Mutating a nanobody against the transcriptional regulator SlyA

The starting design is a nanobody (VHH) modelled against one face of SlyA, a transcriptional regulator from Roseobacteraceae. All structures and binding effects here come from computation, not from measurement.

Target sequence: MSFDRNSSAGYLIHHVARLFFEGLRKRIEPLGIVPGQFPALLALWQQDGQTQKELVEKLAIEQATMANTLNRMERDGLVVRKDHPTDGRAKVVCLTDKAKGIRDEAYSAASGVNDQLLVGFSQDERDLFIGFMQRIIRTSPKS

Starting nanobody: EVQLVESGGGVVQPGGSLRLSCVASRIIVSDSIMAWYRQTPGNQRDWLATITKDGYLNYADSVKGRFTVSRDNAKNTVYLQMNSLRPEDTALYYCRDIKYDYWGQGTLVTVSS

Modelled complex:
Amino acid sequence: MSFDRNSSAGYLIHHVARLFFEGLRKRIEPLGIVPGQFPALLALWQQDGQTQKELVEKLAIEQATMANTLNRMERDGLVVRKDHPTDGRAKVVCLTDKAKGIRDEAYSAASGVNDQLLVGFSQDERDLFIGFMQRIIRTSPKS
Amino acid sequence: EVQLVESGGGVVQPGGSLRLSCVASRIIVSDSIMAWYRQTPGNQRDWLATITKDGYLNYADSVKGRFTVSRDNAKNTVYLQMNSLRPEDTALYYCRDIKYDYWGQGTLVTVSS
């Protein structure tokens, strides 16, 4: 029995993921952010002032990983922690003016990576590609 | 049509200084995130410095402490002050409007002993 990595979805997805990751990294580097921060930024740009617990639950990212990411974002001047408005025992993560000021450019960077890497696809092919990936995510055990 | 025109490049000895200018037309630099890049032959353009709409500054590690980005909104111009220049800073320098992805033609900086 042989294994053909050139037709293996698992193997190919690793290479594709590196292409998207590097495409994003290069486009967002001038904005002072890195790809690992992007999920948290997206969540906070949609709804600012969330607790770390809410971010962990929303993003399905491990607690220690989220804590490390938020600490790095604070060092990078992207977020601050403030007292929760109604629960004095809790802190909320809030975007700084720096982070708010780069949102549109960060959204354009993400869209640009997708447009560039998917340029050879028809709209129907893009819809299928997205749909297959979503199906895998939806039917897999959460980890 | 949007234009970004860099100027101020030239030949300078190691340890010297240059100030690059990027004059923009048909965009307002204070409404955009503006950045400086450089390129050596056979390589991709490297990001150097950014000034955001609100005036926040970011620098690549290779130039931090030596280069300063600034802007003059009245002249619609972005600057790159380059100090303590080294031979490895020799490159074609570009300004870029991040929002619209516009680039200038570049200005050549040569640092030679």

Numbering runs sequentially along each chain, with no antibody scheme applied. The nanobody spans two helical stretches of the target. On one, framework Q44 hydrogen-bonds to target K26, framework W47 lies against E29 and P30, and CDR2 T50 rests on P30 and hydrogen-bonds to its backbone. On the other, CDR2 Y56 meets target K98, CDR2 K53 forms a salt bridge with E105 and a hydrogen bond to the G101 backbone, and CDR3 K99 leans on E105. Two residues touch both stretches: CDR1 I33 contacts target L31, I102 and E105, and CDR3 I98 contacts P30 and E105.

Each mutant is built from and compared with the incumbent, the best design so far.

1. Q: What does I to F at position 33, in CDR1, do? A: It is predicted to be neutral. F33 meets the same target residues as the isoleucine: L31, I102 and E105. Elsewhere, nanobody N58 gains contact with target G32, while nanobody I98 loses E105. This partly hydrophobic patch seems to accept a ring without rewarding it, and the starting design remains the incumbent.

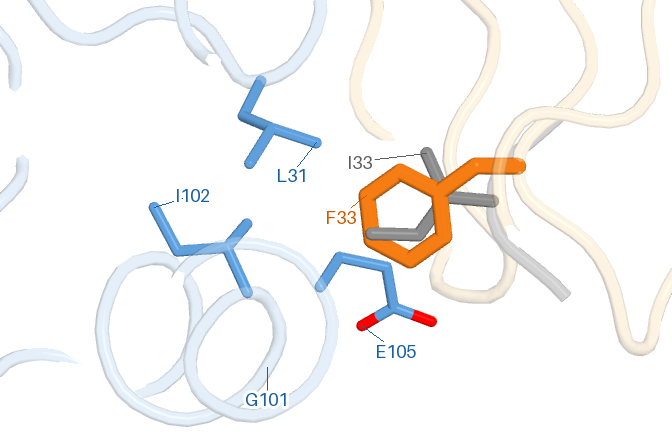
I to F at position 33 near target L31, G101, I102 and E105, with the old side chain gray, the new one orange and target residues blue. Here and below, any dashes link polar atoms that lie close in one sampled model; only those that persist from model to model count as bonds in the text.

2. Q: How does N to Y at position 58, in CDR2, fare? A: It is expected to reduce affinity sharply. N58 only grazes target P30, L31, G32 and K98, and the tyrosine mutant has no reliable docked arrangement. Light contact need not mean spare room: the ring may be too large here. The asparagine stays.

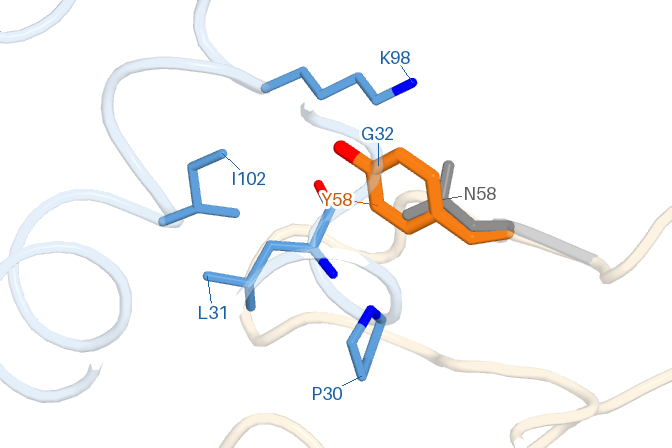
N to Y at position 58, overlaid on the earlier design's pose, with target P30, L31, G32 and K98.

3. Q: What follows from T to W at position 50, in CDR2? A: The predicted effect is strongly negative. T50 fits against target P30 and hydrogen-bonds to its backbone, whereas the mutant cannot be placed with confidence. Tryptophan removes the hydroxyl and adds much bulk, and either change could spoil so close an approach. The mutation is dropped.

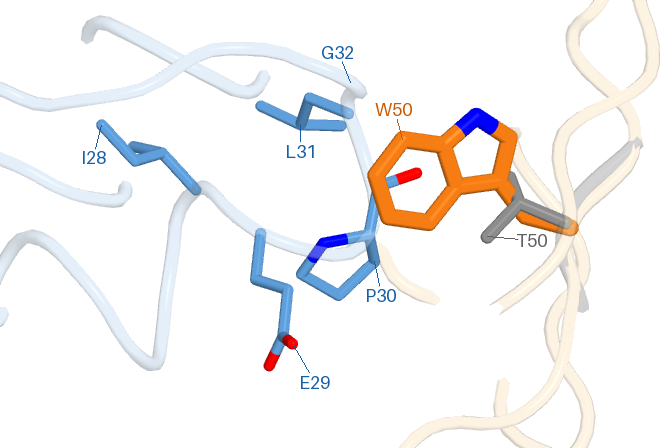
T to W at position 50, overlaid on the earlier design's pose, with target E29, P30, L31 and G32.

4. Q: What about D to F at position 54, in CDR2? A: It is predicted to be beneficial. The aspartate hardly reaches target D97 and G101, but the phenylalanine lies against both. Glycine has no side chain, so it plausibly leaves helix surface open for a ring, and removing a negative charge near D97 may also help. Nanobody K53 loses its hydrogen bond to the G101 backbone, yet this mutant becomes the incumbent. In its model, nanobody N58 hydrogen-bonds to the P30 backbone and nanobody K99 forms a salt bridge with target D104.

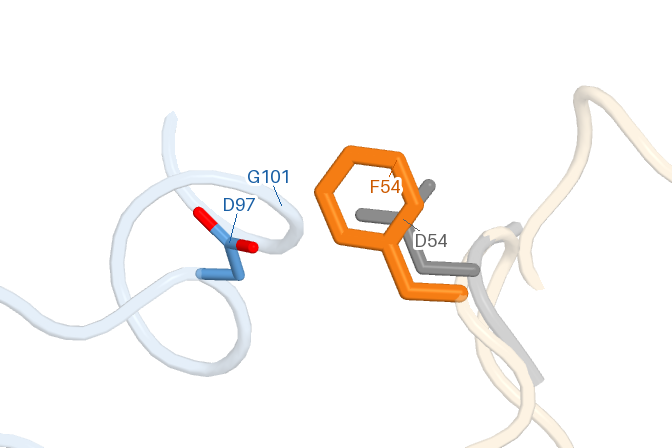
D to F at position 54, with target D97 and G101.

5. Q: With F54 in place, what does Y to P at position 56, in CDR2, do? A: It is predicted to be highly deleterious. Y56 lies against target K98, but proline holds no lasting contact with the target. Nanobody K53 also loses its salt bridge to E105, F54 leaves G101, and N58 loses its bond to P30. New contacts, from nanobody L57 to target L31 and K98 and from I98 to L31, do not compensate. Besides removing the ring, proline probably distorts CDR2. The incumbent stands.

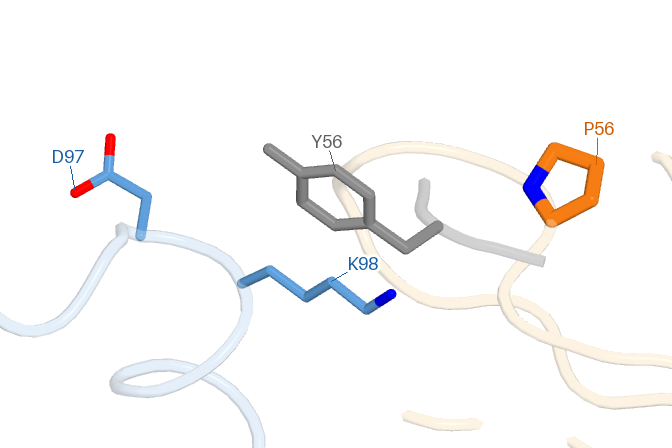
Y to P at position 56, with target D97 and K98.

6. Q: How does K to N at position 53, in CDR2, compare? A: A large loss of affinity is expected. K53 rests on target G101 and pairs with E105, while the mutant yields no trustworthy complex. Asparagine is shorter and uncharged, so lost reach, lost charge or both may be responsible. The lysine is kept.

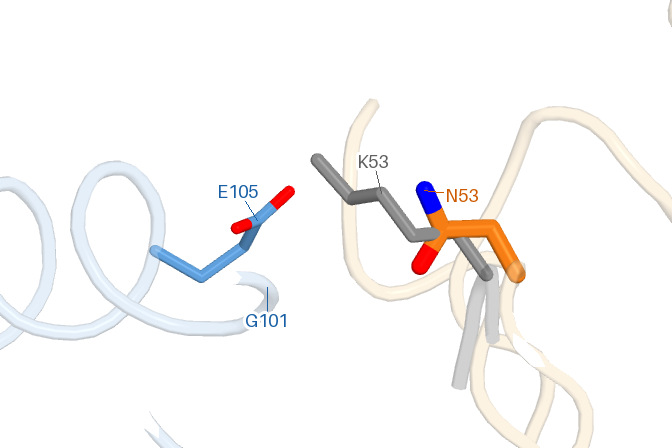
K to N at position 53, with target G101 and E105.

7. Q: What is the effect of T to L at position 50? A: It is predicted to be severely deleterious. Where threonine touches and hydrogen-bonds to target P30, leucine leaves the docking uncertain. It is much smaller than tryptophan, but it still exceeds threonine in size and has no side-chain donor for the backbone carbonyl. The incumbent is unchanged.

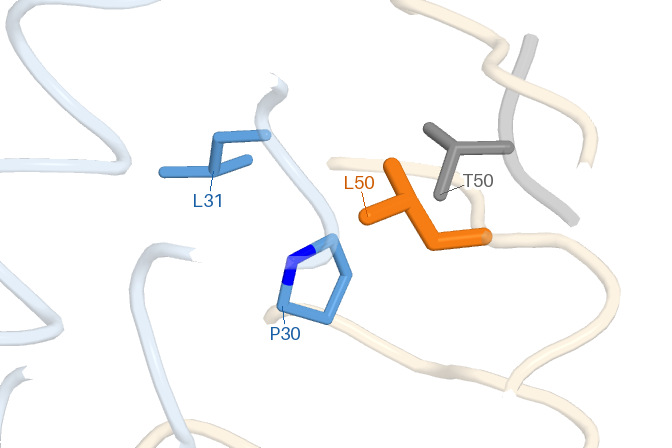
T to L at position 50, with target P30 and L31.

8. Q: What happens with Y to M at position 56? A: The predicted effect is large and negative. Methionine still contacts target K98, so the contacts alone do not explain the drop. A flat ring may support the long lysine side chain better than a flexible one can. The tyrosine stays.

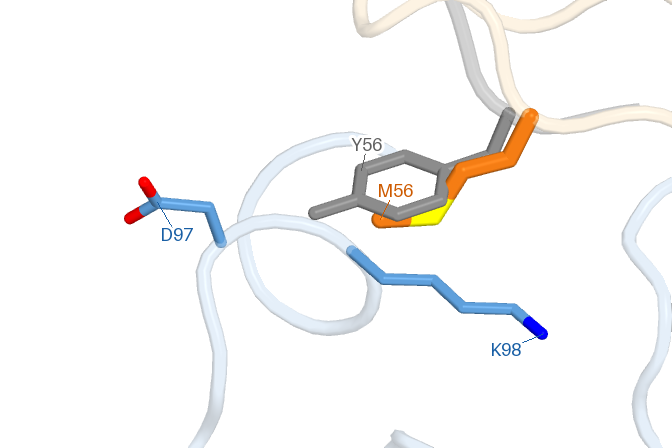
Y to M at position 56, with target D97 and K98.

9. Q: How does K to D at position 99, in CDR3, turn out? A: It is expected to reduce affinity greatly. K99 lies against target D104 and E105 and forms a salt bridge with D104, but the mutant finds no convincing placement. Aspartate brings a negative charge to two acidic residues, so repulsion is a likely cause. It is not carried forward.

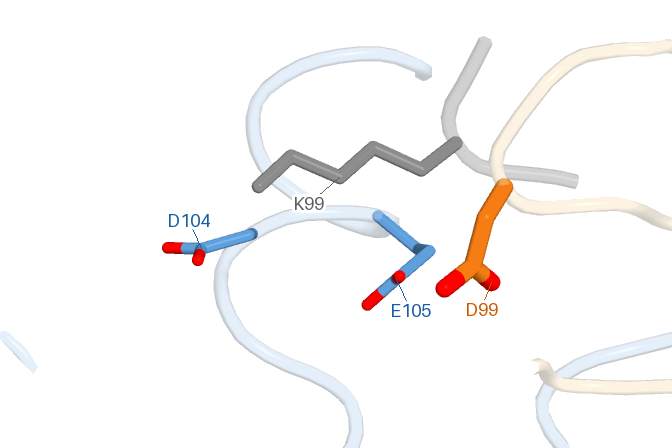
K to D at position 99, with target D104 and E105.

10. Q: What does Y to S at position 56 do? A: It is predicted to be strongly deleterious. Serine still touches target K98, while nanobody K99 loses its packing against D104. Serine offers a hydroxyl, as tyrosine does, but very little surface, which again suggests that the ring matters. The incumbent holds.

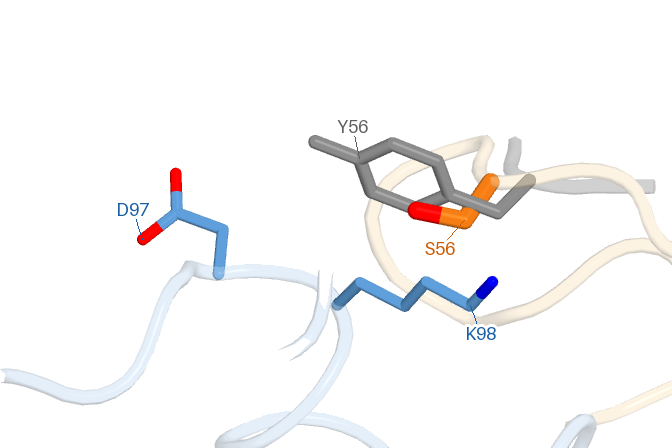
Y to S at position 56, with target D97 and K98.

11. Q: What comes of N to A at position 58? A: Affinity is expected to fall steeply. The incumbent's N58 hydrogen-bonds to the backbone of target P30, and with alanine the complex is no longer confidently modelled. Since both a larger and a smaller replacement fare badly, the site appears to need asparagine's size and amide together. N58 is retained.

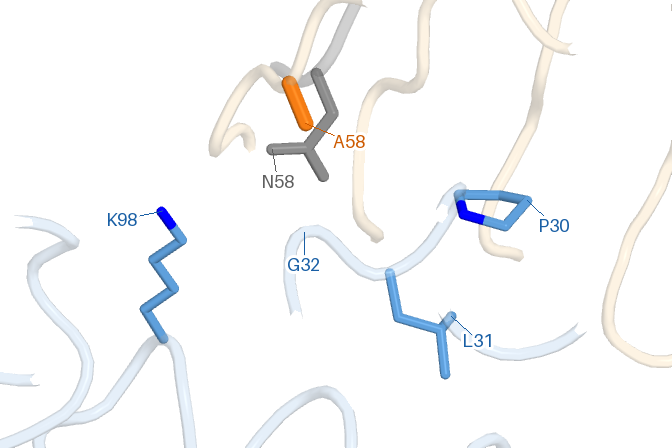
N to A at position 58, with target P30, L31, G32 and K98.

12. Q: How does I to R at position 33 fare? A: The predicted effect is heavily negative. I33 sits among target L31, I102 and E105, and the arginine mutant has no dependable pose. Arginine could in principle pair with E105, but it would probably also push a charge against two hydrophobic side chains. The mutation is set aside.

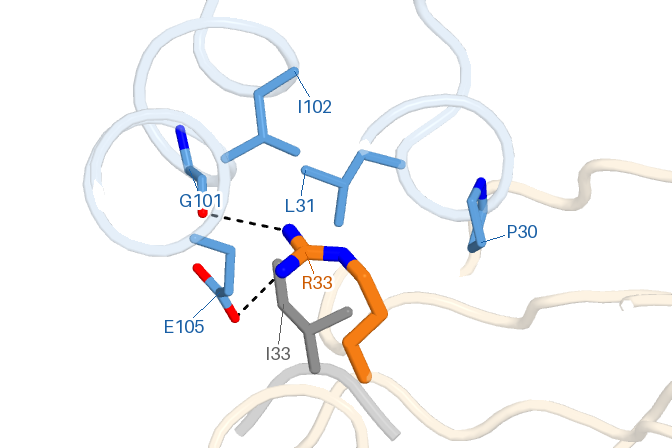
I to R at position 33, with target L31, I102 and E105.

13. Q: What about K to H at position 99? A: It is predicted to be deleterious, though less so than aspartate. Histidine touches and hydrogen-bonds to target E105, and nanobody I98 gains L31, but the contact and salt bridge with D104 disappear. A shorter, mostly neutral side chain seems an incomplete substitute for lysine at this acidic pair. K99 stays.

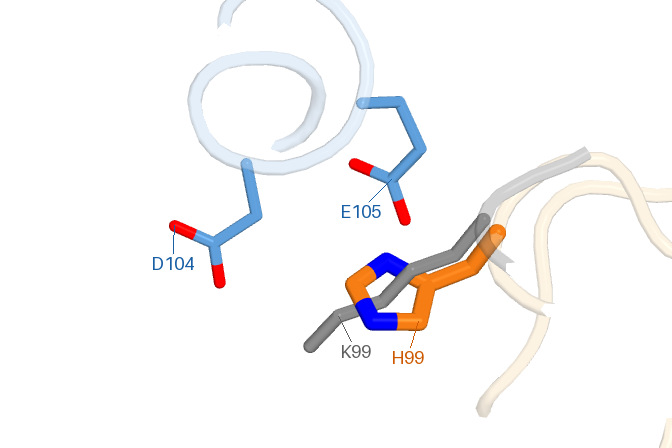
K to H at position 99, with target D104 and E105.

14. Q: What results from Y to H at position 56? A: It is expected to reduce affinity, but by less than proline, methionine or serine. Histidine keeps the contact with target K98, and nanobody I98 gains L31. The contacts do not account for the loss, although the pattern suggests that a small aromatic ring partly replaces a larger one. The incumbent remains.

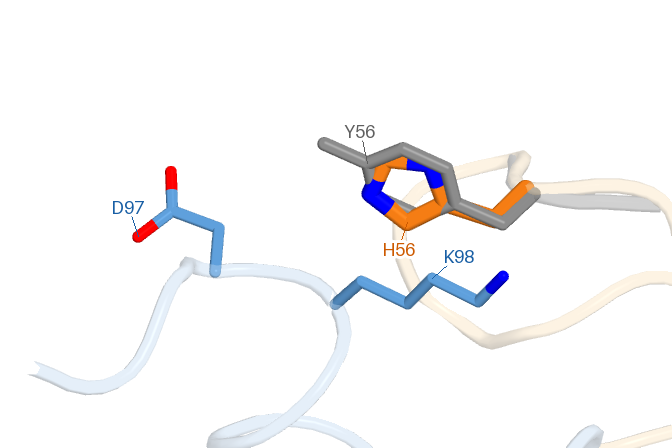
Y to H at position 56, with target D97 and K98.

15. Q: How does T to I at position 50 compare? A: It is predicted to be highly deleterious. T50 contacts target P30 and bonds to its backbone, whereas the mutant cannot be docked reliably. Isoleucine shares threonine's branching, so that feature is apparently not enough. All three replacements are larger and lack the hydroxyl, leaving those two explanations unseparated. The threonine is kept.

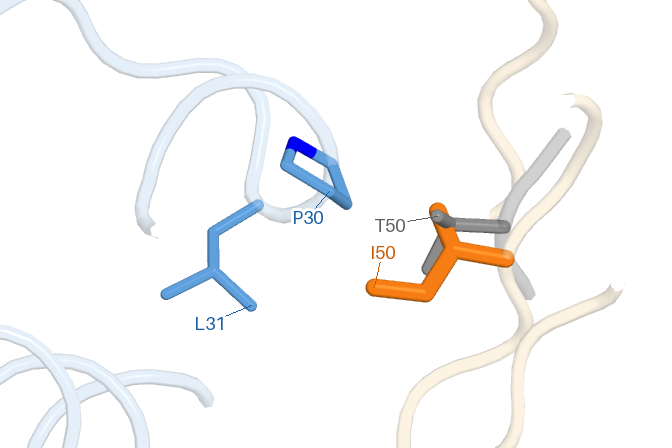
T to I at position 50, with target P30 and L31.

16. Q: What does I to V at position 33 do? A: It is expected to enhance affinity. Valine keeps the contact with target E105 but gives up L31 and I102, which nanobody I98 and T52, respectively, now reach. The backbone of nanobody K99 gains a hydrogen bond to target S108, while K53 loses its salt bridge with E105. The smaller side chain may let its neighbours settle closer, although phenylalanine's neutral result shows that size is no simple rule here. This mutant becomes the incumbent.

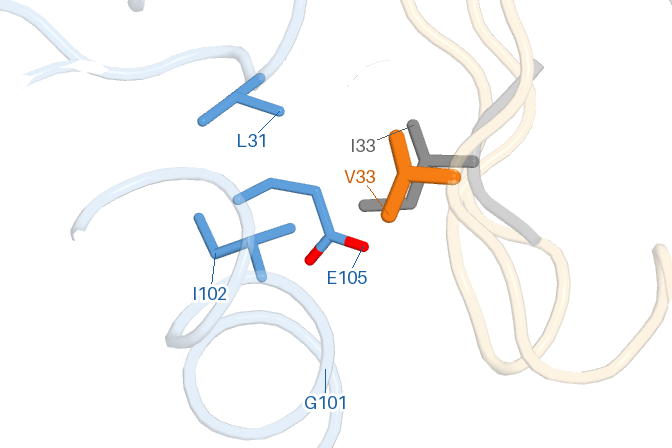
I to V at position 33, with target L31, G101, I102 and E105.

The best design overall carries two mutations, D to F at position 54 and I to V at position 33. It is predicted to be far better than the start, and its interface is modelled with confidence.

Final nanobody: EVQLVESGGGVVQPGGSLRLSCVASRIIVSDSVMAWYRQTPGNQRDWLATITKFGYLNYADSVKGRFTVSRDNAKNTVYLQMNSLRPEDTALYYCRDIKYDYWGQGTLVTVSS

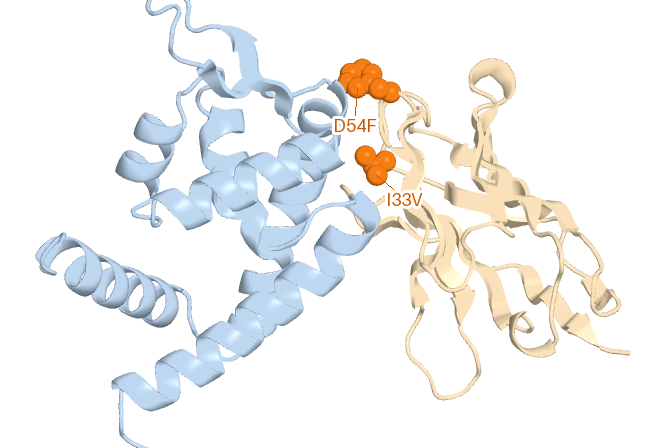
The whole final complex, with the target pale blue, the nanobody pale orange and the side chains that differ from the start as orange spheres.

What does SlyA want from a binder? Around target P30, the predictions favor compact polar side chains that hydrogen-bond to its backbone, namely nanobody T50 and N58. Framework W47 and Q44 also contact this stretch, though neither is tested. Along the other helix, they favor aromatic rings, with Y56 against target K98 and F54 over D97 and G101. They also favor lysine at position 99, facing acidic D104 and E105, and at position 53, over G101, even though the final design does without the salt bridge from K53. At position 33 they prefer small, nonpolar valine, with nanobody I98 and T52 covering target L31 and I102.

The predictions argue against larger hydrophobic residues at position 50, tyrosine or alanine at 58, and asparagine at 53. They likewise disfavor giving up the tyrosine at 56, placing arginine at 33, and removing or, above all, reversing the positive charge at 99.